The target is a HEPN domain protein from a Parcubacteria group bacterium, and the site in question is a largely helical surface bordered by loops. Its partner here is a 75-residue minibinder.

Target sequence: MNEKEVQDAINYWMEIAKRDYDTMLALFNSGRYPESLFFGHIIIEKIIKSLVTKETREQPPYTHDLLRLAELAKLDLVSEEMDFLDMLNDFNIRARYPEHKLNLYKKCDKAFAEKNLGIIKELYDKLCLKLK

Starting binder: QSSDRVVEKGITLRELAARLLRLLVYTLVPEEEQEGYEGMTPEDYIESLEERLPSFPNPEEAQEFIDVAREILAE

This is the structural model for those sequences.
Amino acid sequence: MNEKEVQDAINYWMEIAKRDYDTMLALFNSGRYPESLFFGHIIIEKIIKSLVTKETREQPPYTHDLLRLAELAKLDLVSEEMDFLDMLNDFNIRARYPEHKLNLYKKCDKAFAEKNLGIIKELYDKLCLKLK
Amino acid sequence: QSSDRVVEKGITLRELAARLLRLLVYTLVPEEEQEGYEGMTPEDYIESLEERLPSFPNPEEAQEFIDVAREILAE
Repeated sequence: MNEKEVQDAINYWMEIAKRDYDTMLALFNSGRYPESLFFGHIIIEKIIKSLVTKETREQPPYTHDLLRLAELAKLDLVSEEMDFLDMLNDFNIRARYPEHKLNLYKKCDKAFAEKNLGIIKELYDKLCLKLK
Repeated sequence: QSSDRVVEKGITLRELAARLLRLLVYTLVPEEEQEGYEGMTPEDYIESLEERLPSFPNPEEAQEFIDVAREILAE
């Protein structure tokens, strides 16, 4: 990609991540807690795809695996952040482990969602700073 | 009129439902086919996605997500 195309792609991923953030809050405030966390996954995916574009100067791969994307973006994440990305991968409709996923759904009340939205916000803000 | 209600930051219930359905398209529909969903109404999204349910890896979960979008549209 040329320089303009790279910058346009970075801005694209950032803009739609920000829009999905507003959607996540709307779902949470309407009491739709599992759905808000599915957007939490997508928000983090899109902001990492912006960082992949910045790092590689190429279109990010079409994957929903946050750990794979973090690796491609060469993110320097601590183990707690890596564990959180692994957990967020379970809030992806394509996730392959139905029994593990059912247990996560049973836990997804307001308190669980609120705690995880806070962690999503902290991670999102940290990753957005890397794009400046 | 209920679909015009604003829920958060200017997002109507109808737009909220559409965003849920677009998440399904982004997640479940092959990238090369996603352009075919541009300009669809939420009702058209639902019809198309339900026709494709057997092709998705977790069709029961996809249906539950679609049902949430229906609930929002009916509010």

At the site, the target offers a hydrophobic patch made of Phe38, Phe39, Ile42 and Ile93, with Leu27 to one side. Charged and polar residues surround it, including Arg32, Glu35, Glu45, Lys49, Tyr62 and Arg94. The binder meets them mainly with its first and fourth helices.

All structures and outcomes here come from computation, not from experiment. Each variant is compared with the current lead, initially the starting binder, and changes always refer to binder residues.

What does Glu8Ala do in the binder's opening loop? It ranks about the same, so the current lead stays. Glu8 rests against target Ala26 and hydrogen-bonds to target Asn29. Alanine keeps only the Ala26 contact, which suggests that the hydrogen bond contributes little.

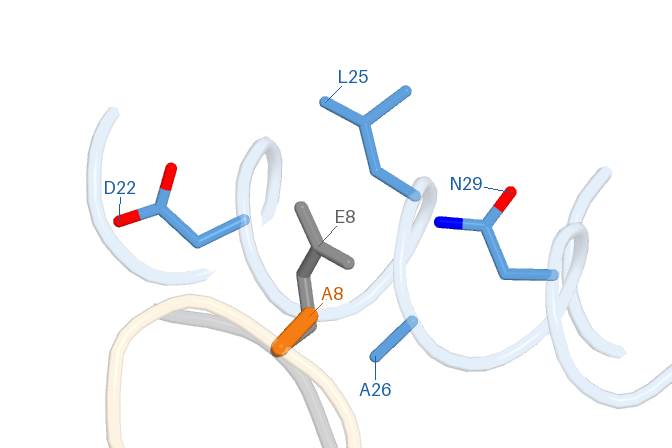
Glu8Ala near target Asp22, Ala26 and Asn29, with the old side chain in gray, the new one in orange and target residues in blue. The close-ups each come from a single predicted structure, whose polar contacts are dashed; the discussion ignores those that don't recur across predictions.

How do two tyrosines, Glu31Tyr/Glu75Tyr, fare? The variant is predicted to bind worse. In the second helix, Tyr31 lies against target Tyr62 just as the glutamate does. At the binder's tail, Tyr75 only grazes target Arg32, where Glu75 forms a salt bridge. The lost charge pair is a plausible cause, though the two changes cannot be separated.

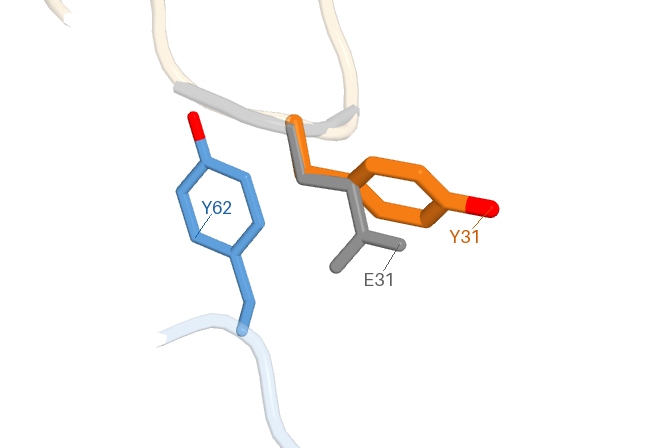
Glu31Tyr beside target Tyr62.

What about Glu15Tyr/Glu75Thr? This pair ranks worse. Position 15, in the first helix, has no lasting contact with the target as either residue. Thr75 gives up the salt bridge to target Arg32, and binder Ile72 loses that arginine too, again hinting that an acidic tail is useful.

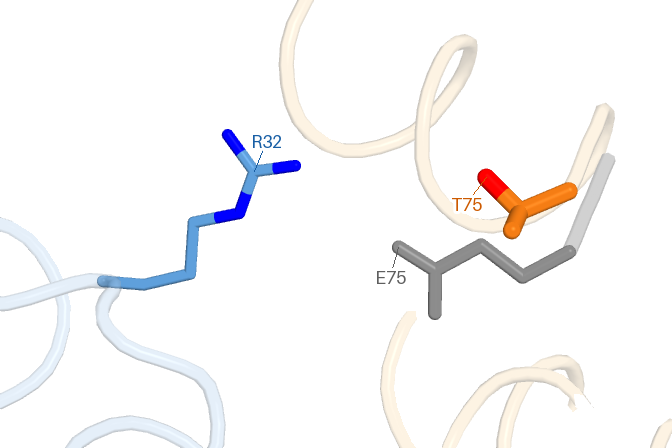
Glu75Thr with target Arg32.

What happens with Arg19Trp/Leu28Gln, both in the first helix? The changes are predicted to destabilize the complex severely. Binder Arg19, despite lying near the like charge of target Arg19, hydrogen-bonds to that residue's backbone and to target Thr23. Tryptophan reaches target Phe39 but makes neither bond. Gln28 abandons the leucine's contacts with target Ile93 and Arg94, and the binder adopts a different pose. Either change could be responsible.

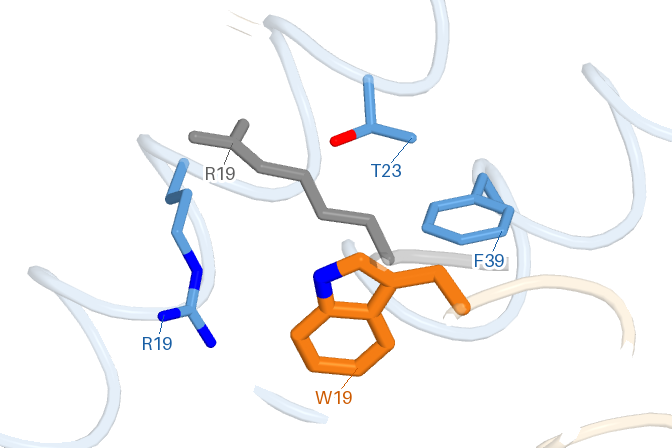
Arg19Trp among target Arg19, Thr23 and Phe39.

How does Glu61Gln, in the fourth helix, compare? It is predicted to improve binding and becomes the current lead. Glu61 forms a salt bridge with target Lys101 and a hydrogen bond with target Tyr105. Glutamine gives up both bonds but still touches those residues, and it now rests on target Ile93 and hydrogen-bonds to its backbone. Unlike a carboxylate, an amide can donate a hydrogen bond, and a neutral group is probably easier to bury beside the hydrophobic patch.

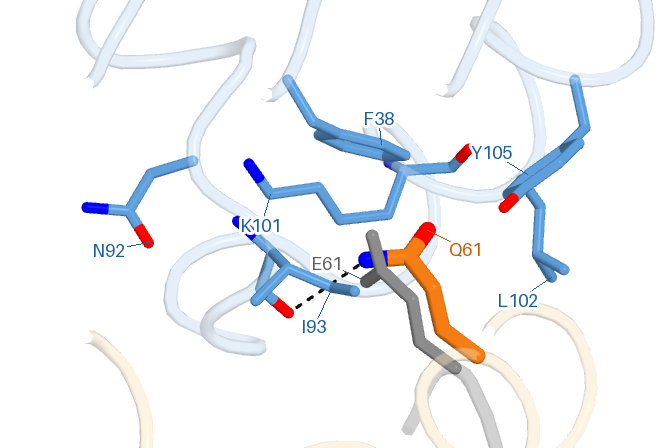
Glu61Gln with target Ile93, Lys101 and Tyr105.

Where does Glu31Gln/Ile72Val land? It is expected to be a weaker binder than the current lead. Gln31 keeps target Tyr62, adds target Thr63 and His64, and hydrogen-bonds to the histidine. In the fourth helix, however, the shorter Val72 loses the isoleucine's contact with target Arg32, and the pose shifts. New contacts in one place evidently do not guarantee a gain overall.

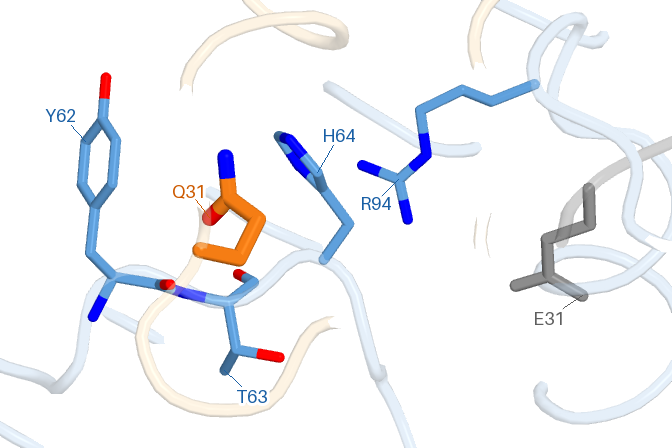
Glu31Gln near target Tyr62, Thr63 and His64, with the earlier binder laid onto the new pose.

What is the effect of Tyr26Asp/Glu75Trp? The variant ranks far worse. Tyr26, in the first helix, lies against target Ile42, Glu45, Lys46 and His64 while hydrogen-bonding to Glu45 and Lys49. The short aspartate does none of this and merely brushes target Tyr62. Trp75 trades the Arg32 salt bridge for contact with target Ser30. Since the earlier variants lacking that bridge suffer less, losing the tyrosine is probably the larger cost.

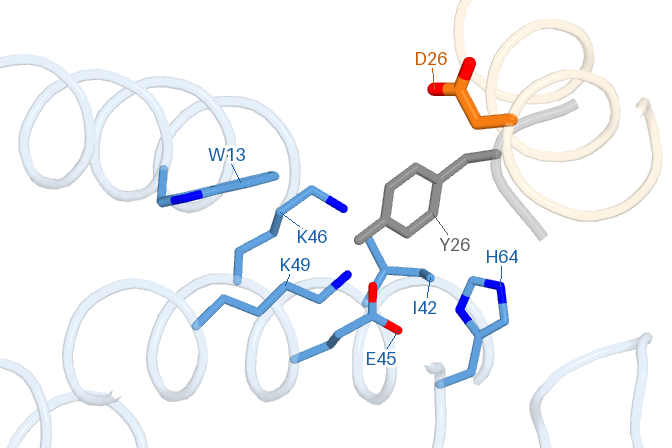
Tyr26Asp with target Ile42, Glu45, Lys46, Lys49 and His64.

And Asp4Phe/Leu28Ser? The prediction is much worse binding. Position 4, in the opening loop, stays clear of the target before and after. Small, polar Ser28 loses the leucine's hold on target Ile93 and Arg94, the pose moves, and binder Tyr26 parts from target Glu45 and Lys46. Leu28 may therefore help seat the whole helix.

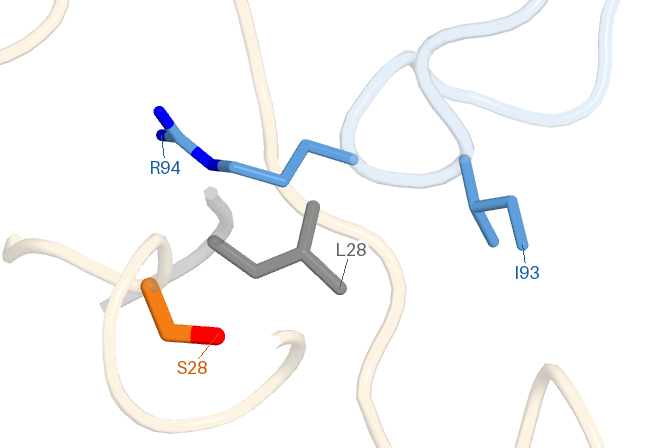
Leu28Ser with target Ile93 and Arg94.

What does Leu16Tyr do on its own? It is predicted to impair binding greatly. Leu16, in the first helix, sits against target Leu27. With tyrosine there, the model finds no reliable binding pose, so the new contacts are unknown. The larger ring may simply not fit.

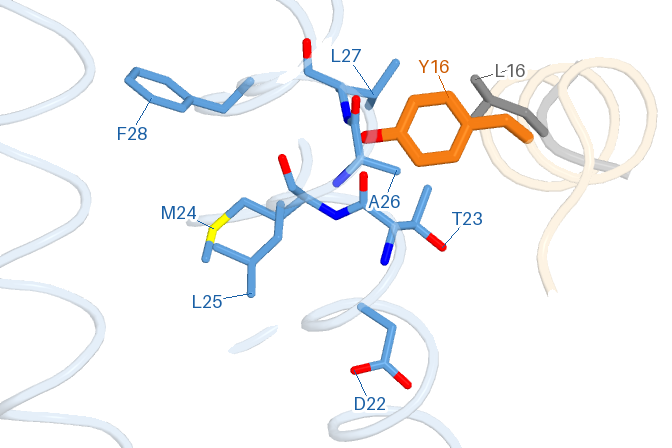
Leu16Tyr near target Thr23, Ala26 and Leu27, with the variant laid onto the earlier design's pose.

How about lysine at the same spot, Leu16Lys? This also ranks far worse. Lys16 still touches target Leu27 and adds a hydrogen bond to target Ser30, but binder Leu20, Leu24 and Ile72 lose their contacts with target Leu27, Ile93 and Arg32, respectively. Taken with the tyrosine result, this suggests that the position suits a compact, nonpolar side chain.

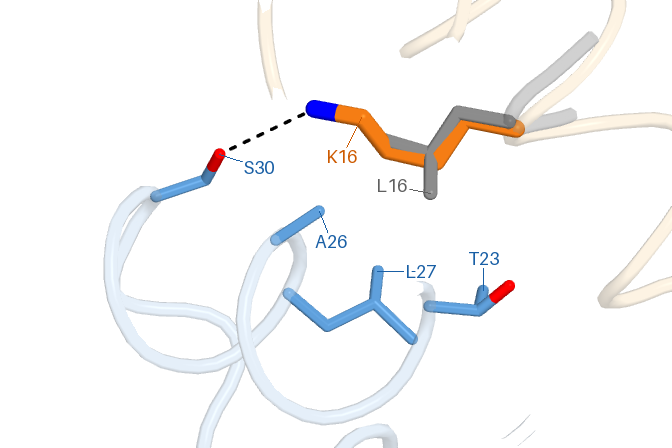
Leu16Lys with target Thr23, Ala26, Leu27 and Ser30.

What comes of Val7His/Leu28Trp? The variant is expected to be a much weaker binder. Val7, in the opening loop, has no stable target contact, whereas Leu28 rests on target Ile93 and Arg94. No dependable pose emerges after the changes. Crowding by the tryptophan is a reasonable guess, but there are no contacts to confirm it.

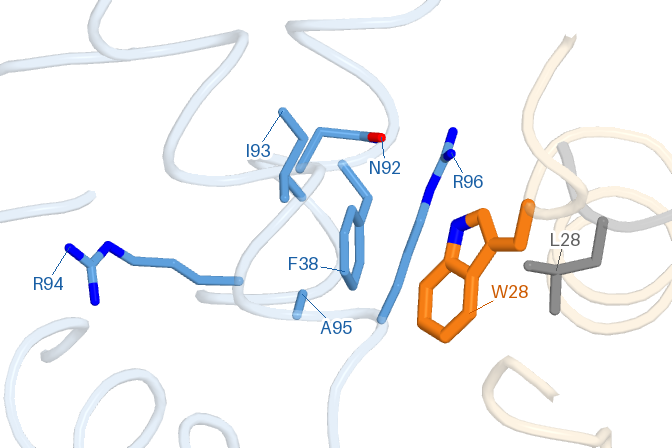
Leu28Trp near target Phe38, Ile93 and Arg94.

How does the binder respond to Leu24Met/Val29Pro? Its complex is predicted to be strongly destabilized. Met24 preserves the leucine's contact with target Ile93. Just past the first helix, Val29 makes a backbone hydrogen bond to target Tyr62, which disappears with proline. The pose shifts, and binder Tyr26 loses its hydrogen bond to target Glu45. Proline, with its constrained backbone and no amide hydrogen, is the likelier cause.

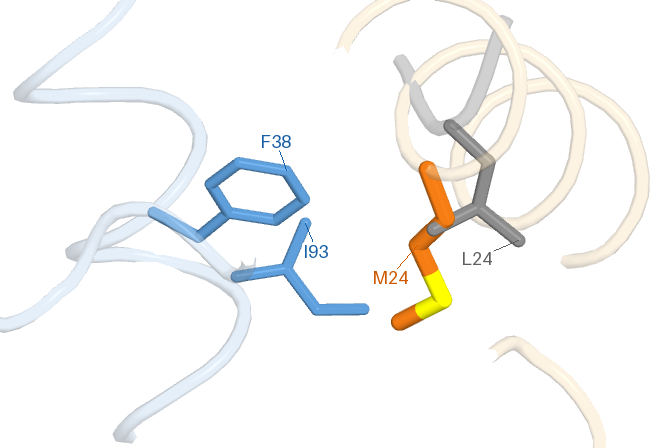
Leu24Met with target Phe38 and Ile93.

What about Thr27Val/Val68Thr, which swap residue types between the first and fourth helices? The pair is predicted to stabilize the complex, and it joins Glu61Gln in the current lead. Thr27 touches target Ile93 and Arg94, with a backbone hydrogen bond to the latter. Valine loses that bond but extends the packing to target Phe38 and Ile42. Thr68 keeps the valine's contacts with target Arg32 and Glu35 and adds a hydrogen bond to Glu35.

These side chains are nearly the same size, so the gain plausibly comes from better matched polarity: a methyl faces the hydrophobic patch and a hydroxyl faces a carboxylate. Neither change is tested alone, so they share the credit.

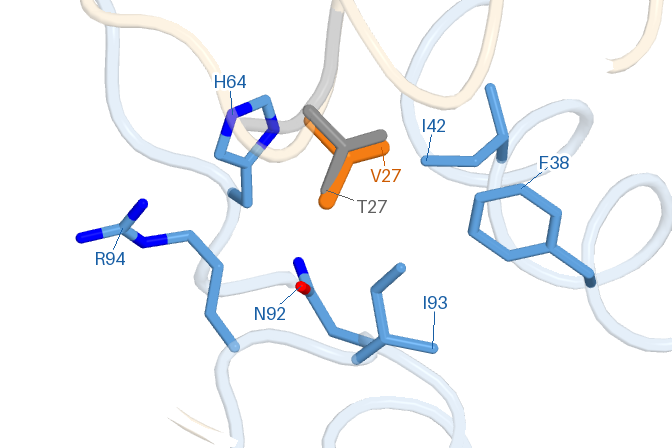
Thr27Val with target Phe38, Ile42, Ile93 and Arg94.

How does Phe65Leu/Glu71Ile, within the fourth helix, compare? It ranks far worse than the new lead. Phe65 spans target Pro34, Glu35, Phe38, Ile93 and Tyr105, while the smaller leucine loses Pro34 and Tyr105. Position 71 only skims target Arg32 either way, which points toward the missing ring as the problem.

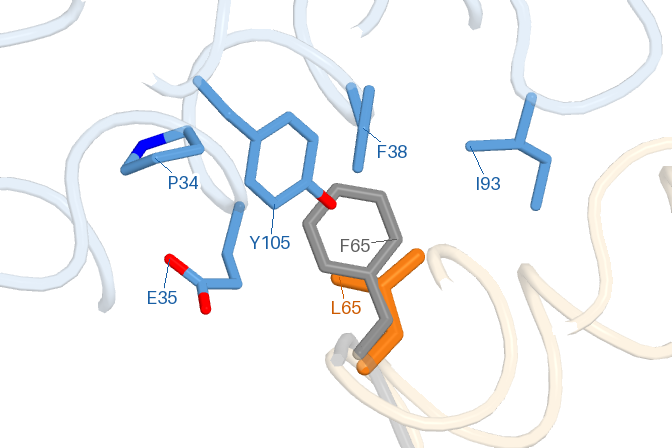
Phe65Leu among target Pro34, Glu35, Phe38, Ile93 and Tyr105.

What does the single change Leu28Phe bring? It is predicted to bind worse. Phenylalanine touches target Ile93 as leucine does, and the binder's backbone gains hydrogen bonds to target His64. However, binder Val27 and Pro57 both lose target Arg94, and Pro57 also loses target Arg96. The bulkier ring seems to disturb how its neighbors meet that target loop.

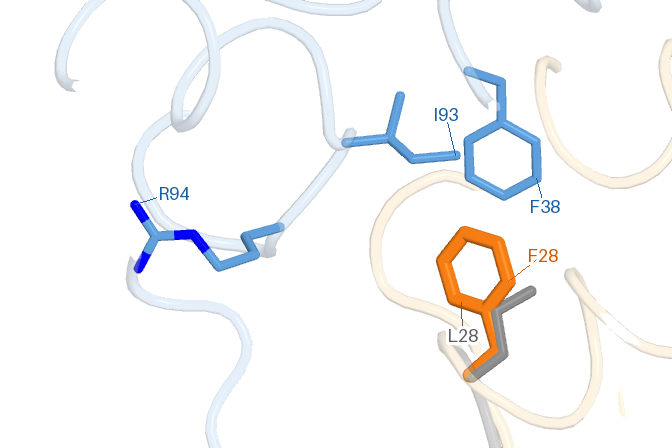
Leu28Phe with target Phe38, Ile93 and Arg94.

What follows from Glu71Gly/Ile72Gln? Binding is predicted to be badly impaired. Gly71 drops a marginal contact with target Arg32, and Gln72 hardly reaches the arginine that Ile72 leans on. Farther away, binder Tyr26 loses packing against target Glu45 and Lys46. Glycine tends to weaken helices, so a looser fourth helix may add to the cost.

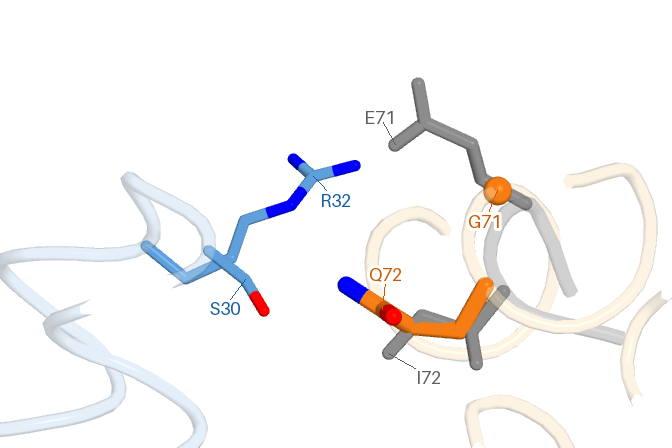
Glu71Gly/Ile72Gln near target Ser30 and Arg32.

How does Phe65Leu/Glu75Arg fare? A much weaker binder is expected. This time Leu65 keeps only target Glu35 and Phe38, and Arg75 replaces the salt bridge with a like charge near target Arg32. Reduced packing and charge repulsion probably both contribute.

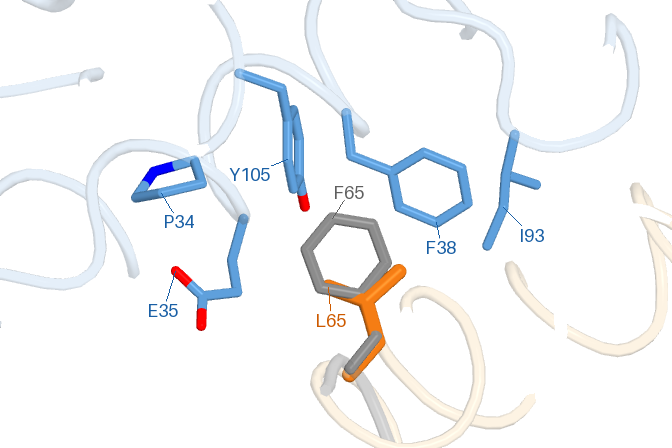
Phe65Leu with target Pro34, Glu35, Phe38, Ile93 and Tyr105.

What does Glu8Ala do when applied to the current lead? The ranking is again essentially unchanged, and the change is not kept. Here Glu8 makes only glancing contact with target Asp22, Ala26 and Asn29, while alanine settles against Ala26. This side chain appears to matter little in either background.

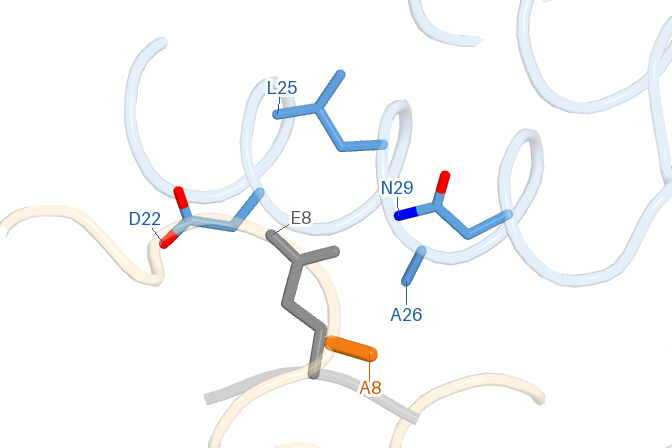
Glu8Ala near target Asp22, Ala26 and Asn29.

The best design overall is Thr27Val/Glu61Gln/Val68Thr. It ranks far better than the starting binder, and its interface is predicted with confidence.

Final binder: QSSDRVVEKGITLRELAARLLRLLVYVLVPEEEQEGYEGMTPEDYIESLEERLPSFPNPEQAQEFIDTAREILAE

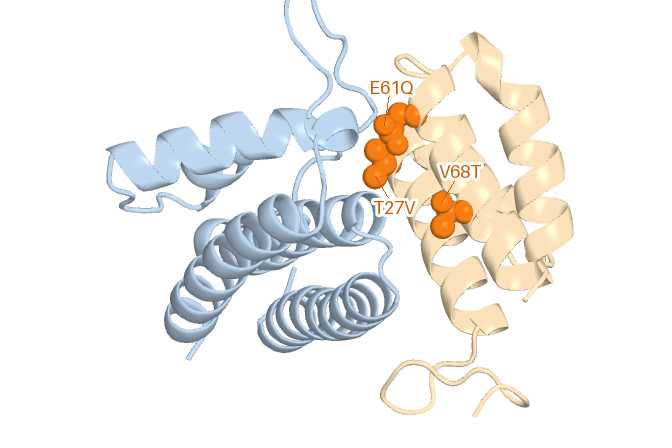
The final complex, with the target in pale blue, the binder in pale orange and the side chains that differ from the start as orange spheres.

For this target, the predictions favor a closely fitted nonpolar center. Binder Leu20, Leu23, Leu24, Val27 and Leu28 cover target Phe38, Phe39, Ile42 and Ile93, with Leu16 against target Leu27. Positions 16 and 28 do best as leucine among the residues tried. Aromatic rings are favored at binder Tyr26, which reaches target Glu45 and Lys49, and at Phe65, which spans target Pro34 to Tyr105, although that evidence comes from paired changes.

Around this center, the predictions favor a neutral amide at binder position 61 for the backbone of target Ile93. With less certainty, they favor a hydroxyl at 68 for target Glu35, Arg19 for target Thr23, and Ile72 and an acidic Glu75 for target Arg32. They argue against bulky or polar replacements at 16 and 28, smaller side chains at 26 and 65, proline at 29, glycine at 71 and a positive charge at the binder's tail.